Researcher: What is the target, and what is the starting design?

Modeller: The target is the DUF4111 domain-containing protein from Clostridium sp. JN-9, possibly just one domain of it. The starting design is a nanobody, and both chains are numbered sequentially.

Target sequence: MVTIDNATYIILNLCRVLAYVQDGLVLSKKEGGEWGLKNIHRKYQGLIKEALVCYTSDQNMIPNASLAVEYCKYMKNNIGL
Starting design: QVQLVESGGGLVQAGGSLRLSCAASGATSSLFAVTWFRQAPGKEREFVAAVQWDGDSTTYLPSVKGRFTISRDNAKNTVYLQMSSLKPEDTAVYYCGGVEYLITRRPDKYDYWGQGTQVTVSS

A model of the two together, with the target as the first chain:
């Protein structure tokens, strides 16, 4: 379940899982987000950038709800869930 | 539907340079990225370099980083692979692949492919 409290965590961890599934990479959360900015569809790059900024600044993320839902669906499809 | 056509392959001496082109036509607004792969005889297709169609992000196979440069000319709907300091182990058929949604090392995830262009590097 994605909530405001954990949005940064979920967004970056989905990047980590996808990088592992697609490219065999084992990444940190920061590295996962950086991989995501290079490899994930452009419509989600703003979301990933915000997650990286919030993660490194230790701040809570307040994502656009419909975009966050769409991102999770996109990631599940590409991960195979 | 996108069509991709490679050109620029050929025979070149080790240490030489070559520029490959991947011309895209059709519904190119649907592309997210164009990626070069290569396939040596008896080997699987290997990721070489990728560039986002509407962005500046590039990614390289470590063994070619610093020697190869991927670039894009938006006016011509063309992606280039500038290859320098070529080695015999770079000999392969080079393919450009196109994706709508995700850049990956997995060739089976690419939506569009060109016919390939042969690069042969003699010692």
């Amino acid at each position: 379940m994605v909530t405001i409290d954990n949005a940064t965590y979920i967004i970056l961890n989905l990047c980590r899982v996808l990088a592992y599934v697609q490219d065999g990479l084992v990444l940190s959360k920061k590295e996962g987000g950086e991989w995501g900015l290079k490899n994930i569809h452009r419509k989600y790059q703003g979301l990933i950038k915000e997650a990286l900024v919030c993660y490194t600044s230790d701040q809570n993320m307040i994502p656009n709800a419909s975009l966050a839902v769409e991102y999770c669906k996109y990631m599940k499809n590409n991960i195979g869930l | 539907q996108v069509q991709l056509v490679e050109s620029g392959g050929g025979l070149v001496q080790a240490g030489g340079s070559l520029r490959l082109s991947c011309a895209a036509s059709g519904a190119t607004s649907s592309l997210f990225a164009v990626t070069w792969f290569r396939q040596a005889p008896g080997k699987e297709r290997e990721f070489v370099a990728a560039v986002q169609w509407d962005g500046d992000s590039t990614t390289y196979l470590p063994s070619v980083k610093g020697r190869f440069t991927i670039s894009r000319d938006n006016a011509k709907n063309t992606v280039y692979l500038q290859m320098s300091s070529l080695k015999p182990e770079d000999t392969a058929v080079y393919y450009c692949g196109g994706v709508e949604y995700l850049i990956t090392r997995r060739p089976d995830k690419y939506d569009y492919w060109g016919q390939g262009t042969q690069v042969t590097v003699s010692s």

Every structure here, and every gain, loss or tie, is a computed estimate; nothing has been measured.

Researcher: How does the starting design sit?

Modeller: In the model, CDR3 does most of the work. Binder Leu102 packs on target Gln22, Ile40 and Asn78, Ile103 pairs backbone to backbone with Asn39, and Thr104 hydrogen-bonds to Gln22 and Asp23. In CDR1, Phe32 packs across Asn39, Ile40, His41 and Arg42. In CDR2, the Gln52 side chain hydrogen-bonds to the backbone of Leu37 and Lys38 and to Gln45, while Asp54 forms a salt bridge with Arg42. This design is the first incumbent.

Researcher: Take Q52I in CDR2 with Y101S and I103H in CDR3. Is this a favourable change for binding the target?

Modeller: No, it is predicted to be unfavourable, and the incumbent stays. Gln52 makes the hydrogen bonds just described. Tyr101 pairs with target His41 through its backbone and also reaches Tyr74 that way, while Ile103 pairs with and packs on Asn39. None of the three replacements settles into a reliable position. One likely factor is that isoleucine's side chain cannot hydrogen-bond as Gln52's does, though the three mutations can't be separated.

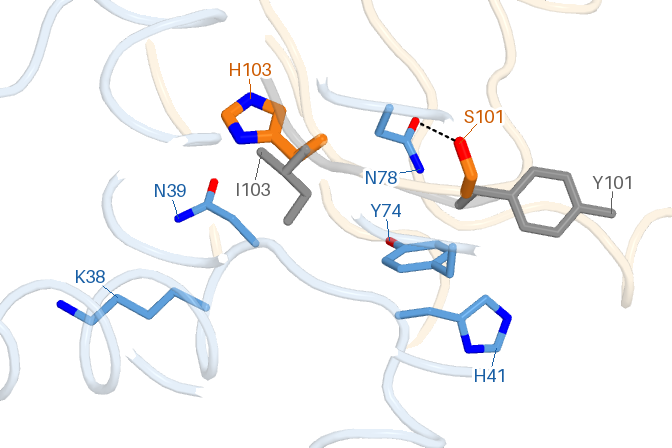
Close-up of Y101S and I103H, with old side chains in gray, new ones in orange, and the target's Lys38, Asn39, His41, Tyr74 and Asn78 in blue. Here and below, any dashes link polar atoms that lie close in one sampled model; the discussion ignores those that don't recur across predictions.

Researcher: Characterise the effect of S57I, in CDR2, plus D108E, late in CDR3.

Modeller: Unfavourable: predicted binding suffers, and the incumbent stays. Ser57 only grazes target Lys38, and Asp108 has no steady partner on the target. Neither new residue is placed with confidence, so the contacts don't explain the loss.

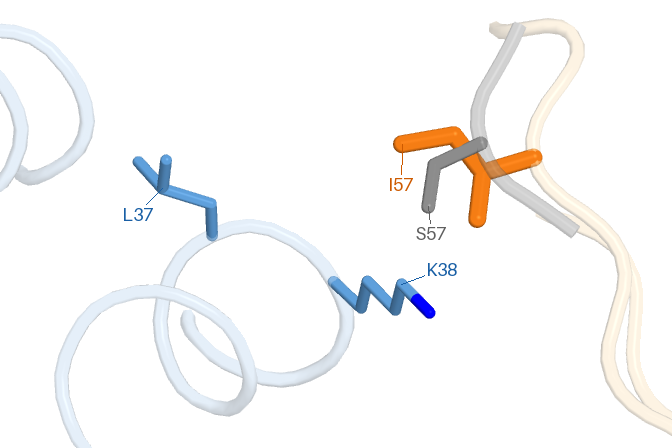
Close-up of S57I near the target's Leu37 and Lys38.

Researcher: Now three CDR3 mutations, L102I, T104S and R105Y. Do they help or hurt?

Modeller: They help, by a large predicted margin, and all three carry forward in the new incumbent. Ile102 now packs on target Leu18 and Asn78. Ser104 keeps the hydrogen bond to Asp23 but drops Gln22. Tyr105 holds Asp23 as Arg105 did, by backbone hydrogen bond and packing. Nearby, Ile103 gains a backbone hydrogen bond to Gln22 and the Lys109 side chain one to the backbone of Asn78, while Tyr101 loses its pairing with His41. The gain may come from the loop resettling as a whole; no single mutation can claim it.

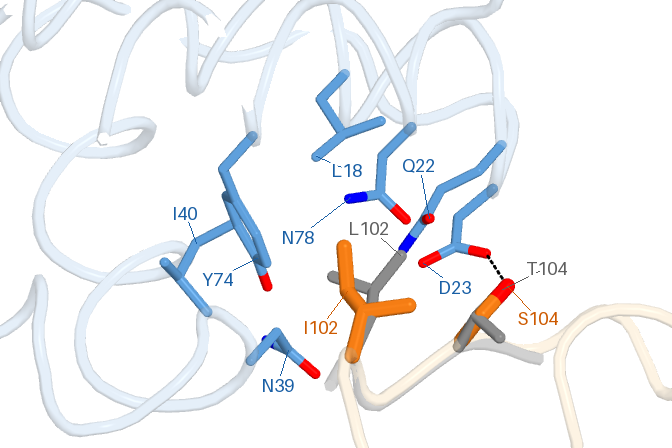
Close-up of L102I and T104S with the target's Leu18, Gln22, Asp23, Asn39, Ile40, Tyr74 and Asn78.

Researcher: True or false: the variant with F32G in CDR1 and T58A in CDR2 would outperform the incumbent.

Modeller: False; it is predicted to fall far behind, so the incumbent stands. Phe32 covers target Asn39, Ile40, His41 and Arg42, whereas Thr58 has only a light touch on Lys38. Neither replacement has a dependable pose. Glycine has no side chain to cover that patch, which probably matters, although T58A may contribute.

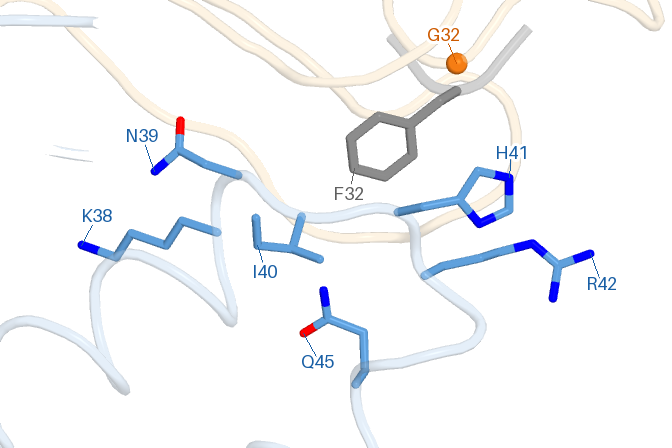
Close-up of F32G with the target's Lys38, Asn39, Ile40, His41, Arg42 and Gln45.

Researcher: Does combining I103Q and Y105L, both in CDR3, impair binding?

Modeller: Yes, predicted binding is badly impaired, and the incumbent stays. Yet the contacts look nearly intact: Gln103 keeps its backbone hydrogen bonds to target Gln22 and Asn39 and adds another to Asn39, and Leu105 still holds Asp23. The listed contacts therefore don't account for the drop. A polar side chain replacing a greasy one at 103, or the lost aromatic ring at 105, could be involved.

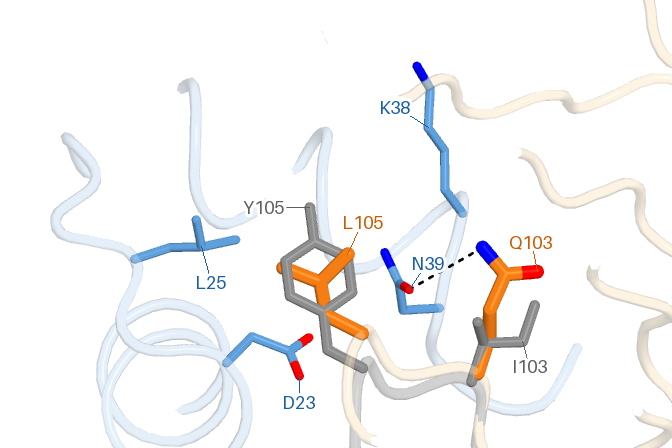
Close-up of I103Q and Y105L with the target's Asp23, Leu25, Lys38 and Asn39.

Researcher: Up, down, or flat: how does F32L with S104G affect binding?

Modeller: Down, and far down, by prediction; the incumbent is unchanged. Phe32 packs on the stretch from target Asn39 to Arg42, and Ser104 hydrogen-bonds to Asp23. Neither new residue is confidently placed. Glycine has no hydroxyl to offer Asp23, a plausible part of the loss, but F32L is not tested alone.

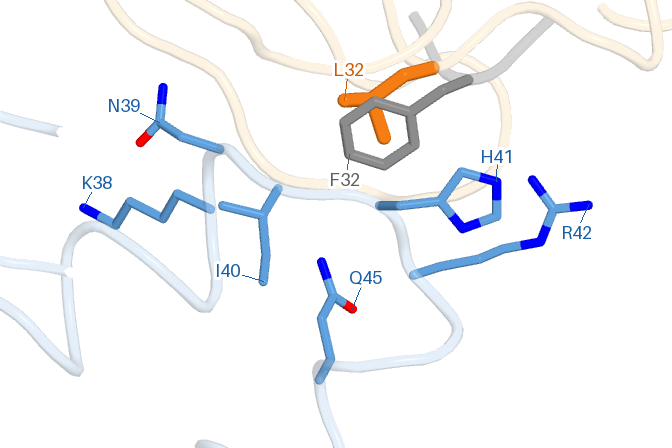
Close-up of F32L with the target's Lys38, Asn39, Ile40, His41, Arg42 and Gln45.

Researcher: Is L31F in CDR1 with Y101R in CDR3 a favourable change?

Modeller: No, it is predicted to be strongly unfavourable, and the incumbent stays. There are new contacts: Phe31 packs on target His41 and Tyr74, and Arg101 hydrogen-bonds to Asn78 and packs on it, while keeping the backbone bond to Tyr74. But Leu31 gives up its backbone hydrogen bond to Arg42, the whole pose shifts, and Phe32 loses its packing on Asn39, Ile40 and His41. The bulkier side chains may be what displaces the binder.

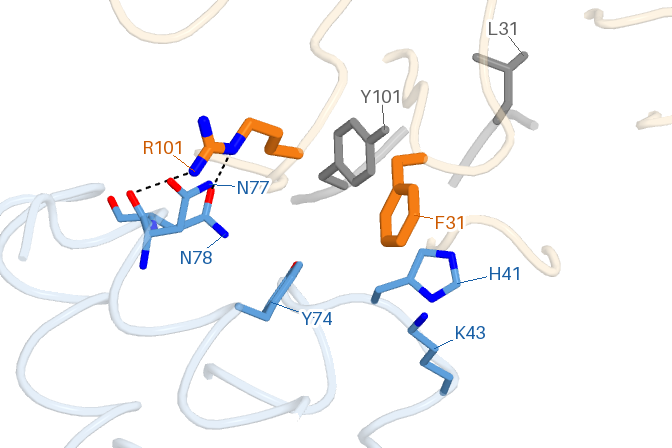
Close-up of L31F and Y101R with the target's His41, Lys43, Tyr74, Asn77 and Asn78.

Researcher: Characterise the effect of Y101F and R106G, both in CDR3.

Modeller: Very unfavourable: binding is predicted to suffer heavily, and the incumbent stays. Tyr101 bonds to target Tyr74 through its backbone, and Arg106 packs on Gln22. Neither replacement is modelled with confidence. Glycine removes the side chain that covers Gln22, which may weigh more than losing one hydroxyl at 101, but the pair can't be split.

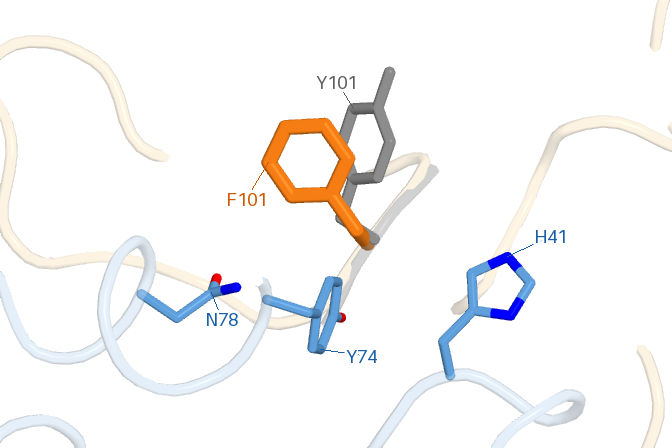
Close-up of Y101F with the target's His41, Tyr74 and Asn78.

Researcher: Does S57R in CDR2, with Y101N and K109G in CDR3, help or hurt?

Modeller: It hurts badly, according to the prediction, and the incumbent stays. Ser57 lies lightly against target Lys38, Tyr101 bonds to Tyr74 through its backbone, and the Lys109 side chain bonds to the backbone of Asn78. No replacement has a trustworthy position. S57R puts a second positive charge near Lys38, and K109G removes a bonding side chain; either could be costly.

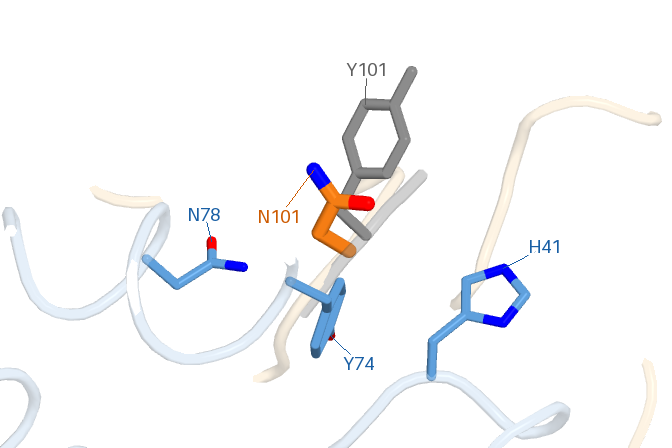
Close-up of Y101N with the target's His41, Tyr74 and Asn78.

Researcher: True or false: F32W in CDR1 with S104Y in CDR3 would outperform the incumbent.

Modeller: False; it is expected to do far worse, and the incumbent stays. Phe32 lies over target Asn39 to Arg42, and Ser104 bonds to Asp23. Neither larger aromatic finds a reliable pose. Both sites may simply lack room for the added bulk.

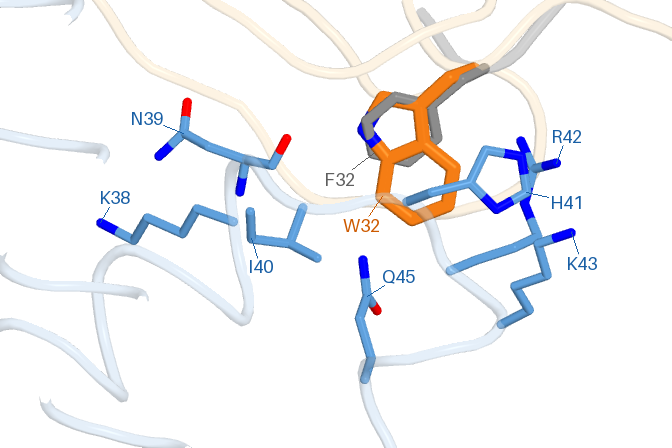
Close-up of F32W, laid onto the earlier design's pose, with the target's Lys38, Asn39, Ile40, His41, Arg42, Lys43 and Gln45.

Researcher: Does D54N in CDR2 with Y101N in CDR3 impair binding?

Modeller: No, predicted binding improves, and both mutations join the incumbent. Position 54 merely grazes target Arg42 before and after; the starting salt bridge had already faded. Asn101 keeps the backbone hydrogen bond to Tyr74 and adds one to Asn78. A small polar side chain seems to suit that spot, though D54N may share the credit. Y101N also appeared in the failed trio with S57R and K109G, so its partners, or the combination, look the likelier problem there.

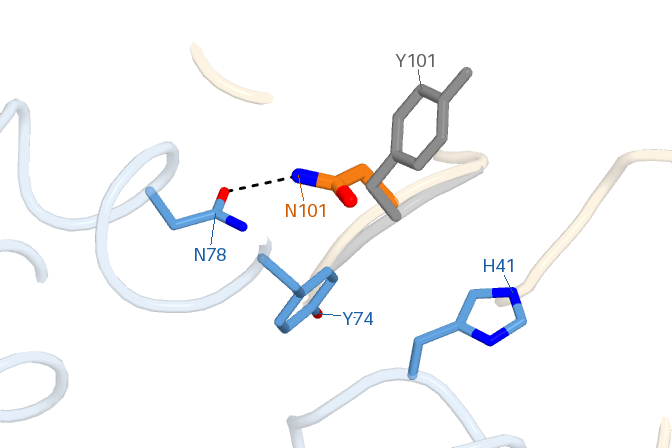
Close-up of Y101N with the target's His41, Tyr74 and Asn78.

Researcher: Up, down, or flat: F32A in CDR1, S57F in CDR2 and Y105F in CDR3?

Modeller: Down, by a large predicted margin; the incumbent stays. Phe32 packs on target Asn39 to Arg42, Ser57 brushes Lys38, and Tyr105 holds Asp23. All three replacements are poorly resolved. Alanine is probably too small to cover what Phe32 covers, but the other two can't be cleared.

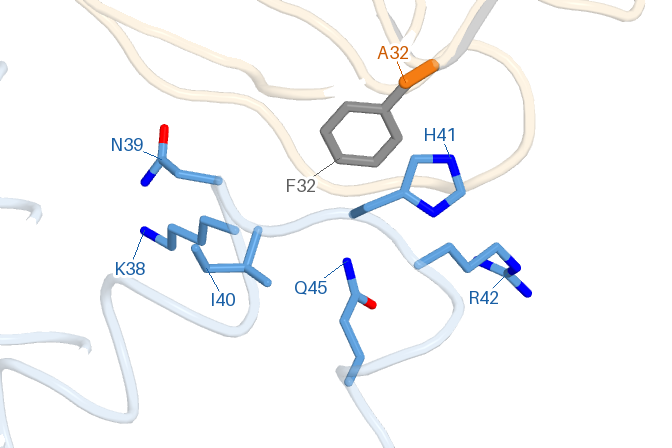
Close-up of F32A, laid onto the earlier design's pose, with the target's Lys38, Asn39, Ile40, His41, Arg42 and Gln45.

Researcher: Is I102V with S104Q, both in CDR3, a favourable change?

Modeller: No, the prediction is strongly unfavourable, and the incumbent stays. Ile102 packs on target Leu18, Ile40 and Asn78, and Ser104 bonds to Asp23. Neither new side chain is placed reliably. Valine is slightly smaller and glutamine considerably longer than what they replace, so both may fit less well.

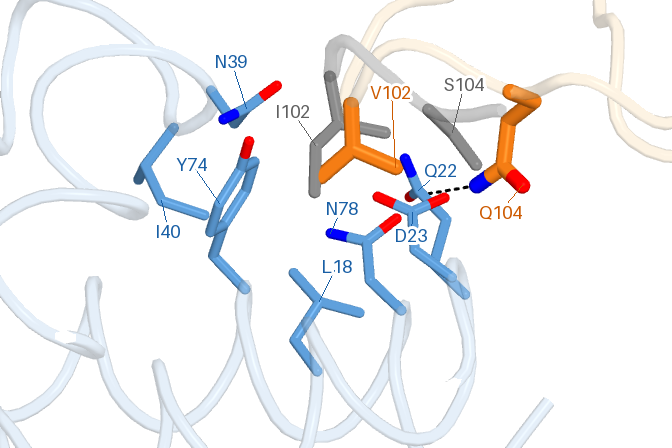
Close-up of I102V and S104Q with the target's Leu18, Gln22, Asp23, Asn39, Ile40, Tyr74 and Asn78.

Researcher: Characterise the effect of Q52Y and T58L in CDR2 with S104P in CDR3.

Modeller: Highly unfavourable: predicted binding drops sharply, and the incumbent stays. Gln52's side chain bonds to the backbone of target Leu37 and Lys38, Thr58 sits lightly by Lys38, and Ser104 bonds to Asp23. None of the new residues has a credible pose. Proline lacks serine's hydroxyl, which could cost the Asp23 bond, but the blame can't be divided.

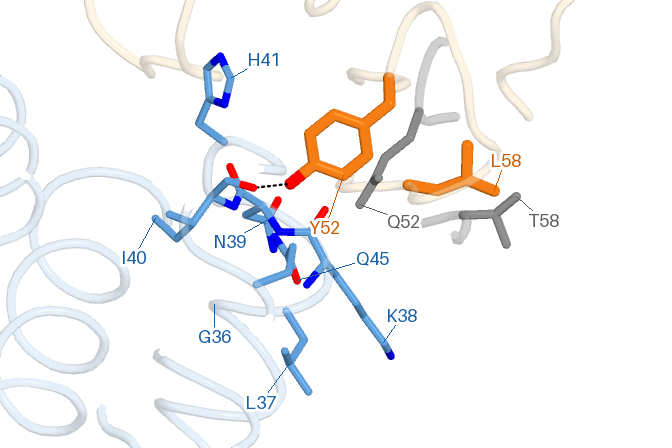
Close-up of Q52Y and T58L with the target's Gly36, Leu37, Lys38, Asn39, Ile40, His41 and Gln45.

Researcher: Does F32W in CDR1, with I103S and S104E in CDR3, help or hurt?

Modeller: It hurts, and the predicted loss is large; the incumbent stays. Phe32 packs on target Asn39 to Arg42, Ile103 bonds by backbone to Gln22 and Asn39 while packing on Asn39, and Ser104 bonds to Asp23. The replacements lack dependable positions. Glutamate would bring a negative charge towards the negative Asp23, a probable penalty among several.

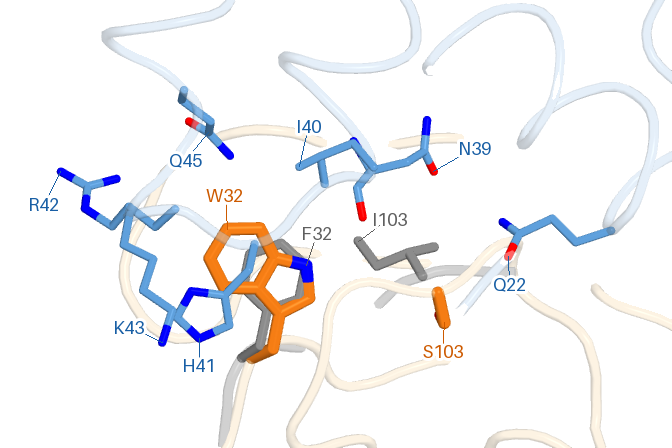
Close-up of F32W and I103S, laid onto the earlier design's pose, with the target's Gln22, Asn39, Ile40, His41, Arg42, Lys43 and Gln45.

Researcher: True or false: F32I in CDR1 with Y105F in CDR3 would outperform the incumbent.

Modeller: True; it is predicted to do better, and both mutations carry forward. Ile32 packs only on target His41, less than Phe32 covers. In exchange, Ser29 and Leu31 make backbone hydrogen bonds to Arg42, and Asn54 now packs on it. Phe105 keeps its hold on Asp23 and adds packing on Leu25, where a ring without a hydroxyl plausibly suits a greasy neighbour. The two mutations share the credit.

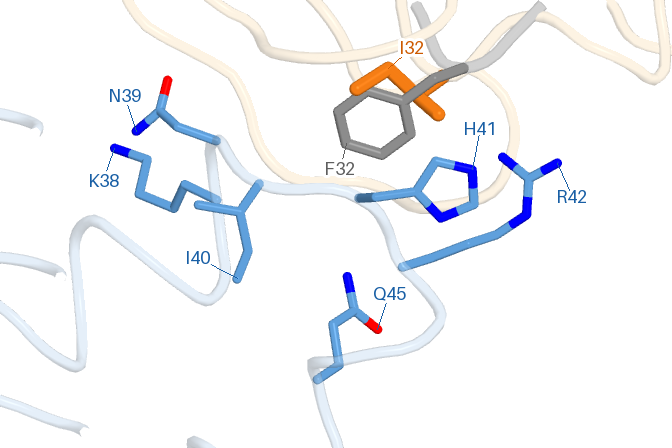
Close-up of F32I with the target's Lys38, Asn39, Ile40, His41, Arg42 and Gln45.

Researcher: Does I102F with S104D, both in CDR3, impair binding?

Modeller: Yes, severely, by prediction, and the incumbent stays. Ile102 packs on target Leu18, Ile40 and Asn78, and Ser104 bonds to Asp23. Neither replacement is confidently posed. Aspartate facing Asp23 sets like charges together, a likely part of the loss, while the larger ring at 102 may add to it.

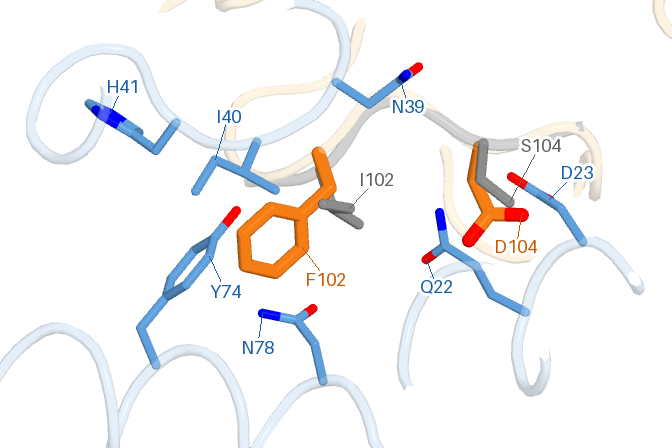
Close-up of I102F and S104D, laid onto the earlier design's pose, with the target's Gln22, Asp23, Asn39, Ile40, His41, Tyr74 and Asn78.

Researcher: Which design ends up best?

Modeller: The incumbent with F32I and Y105F. Against the starting design it carries F32I, D54N, Y101N, L102I, T104S and R105F, and it is predicted to bind far better, with a confidently modelled interface.

Final design: QVQLVESGGGLVQAGGSLRLSCAASGATSSLIAVTWFRQAPGKEREFVAAVQWNGDSTTYLPSVKGRFTISRDNAKNTVYLQMSSLKPEDTAVYYCGGVENIISFRPDKYDYWGQGTQVTVSS

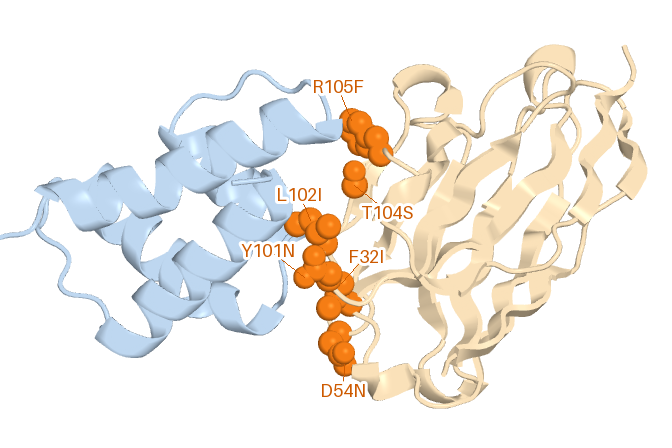
The whole final complex, with the target in pale blue, the binder in pale orange, and the side chains that differ from the start as orange spheres.

Researcher: So what does this target want from a binder?

Modeller: The predictions favour a CDR3 that carries the interface. Position 102 favours isoleucine against target Leu18, Ile40 and Asn78; valine and phenylalanine both appear in losing pairs. Position 103 favours a greasy isoleucine on Asn39, with histidine, glutamine and serine all in losing sets. Position 104 favours a small hydroxyl side chain near Asp23; larger, acidic or hydroxyl-free replacements all accompany large losses, though never alone. Position 105 favours an aromatic ring by Asp23 and Leu25, and 101 a small polar asparagine that reaches Asn78.

Around that core, Gln52 is worth keeping for the backbone of Leu37 and Lys38. Position 32 accepts isoleucine, while glycine, alanine, leucine and tryptophan all sit in failed combinations. Asparagine at 54 is compatible with Arg42. Changes at 57 and 58, beside Lys38, never appear in a winning design, so leaving them alone is the cautious choice. Most mutations are tested in company, so these are leanings, and whether any of these designs really binds remains unknown.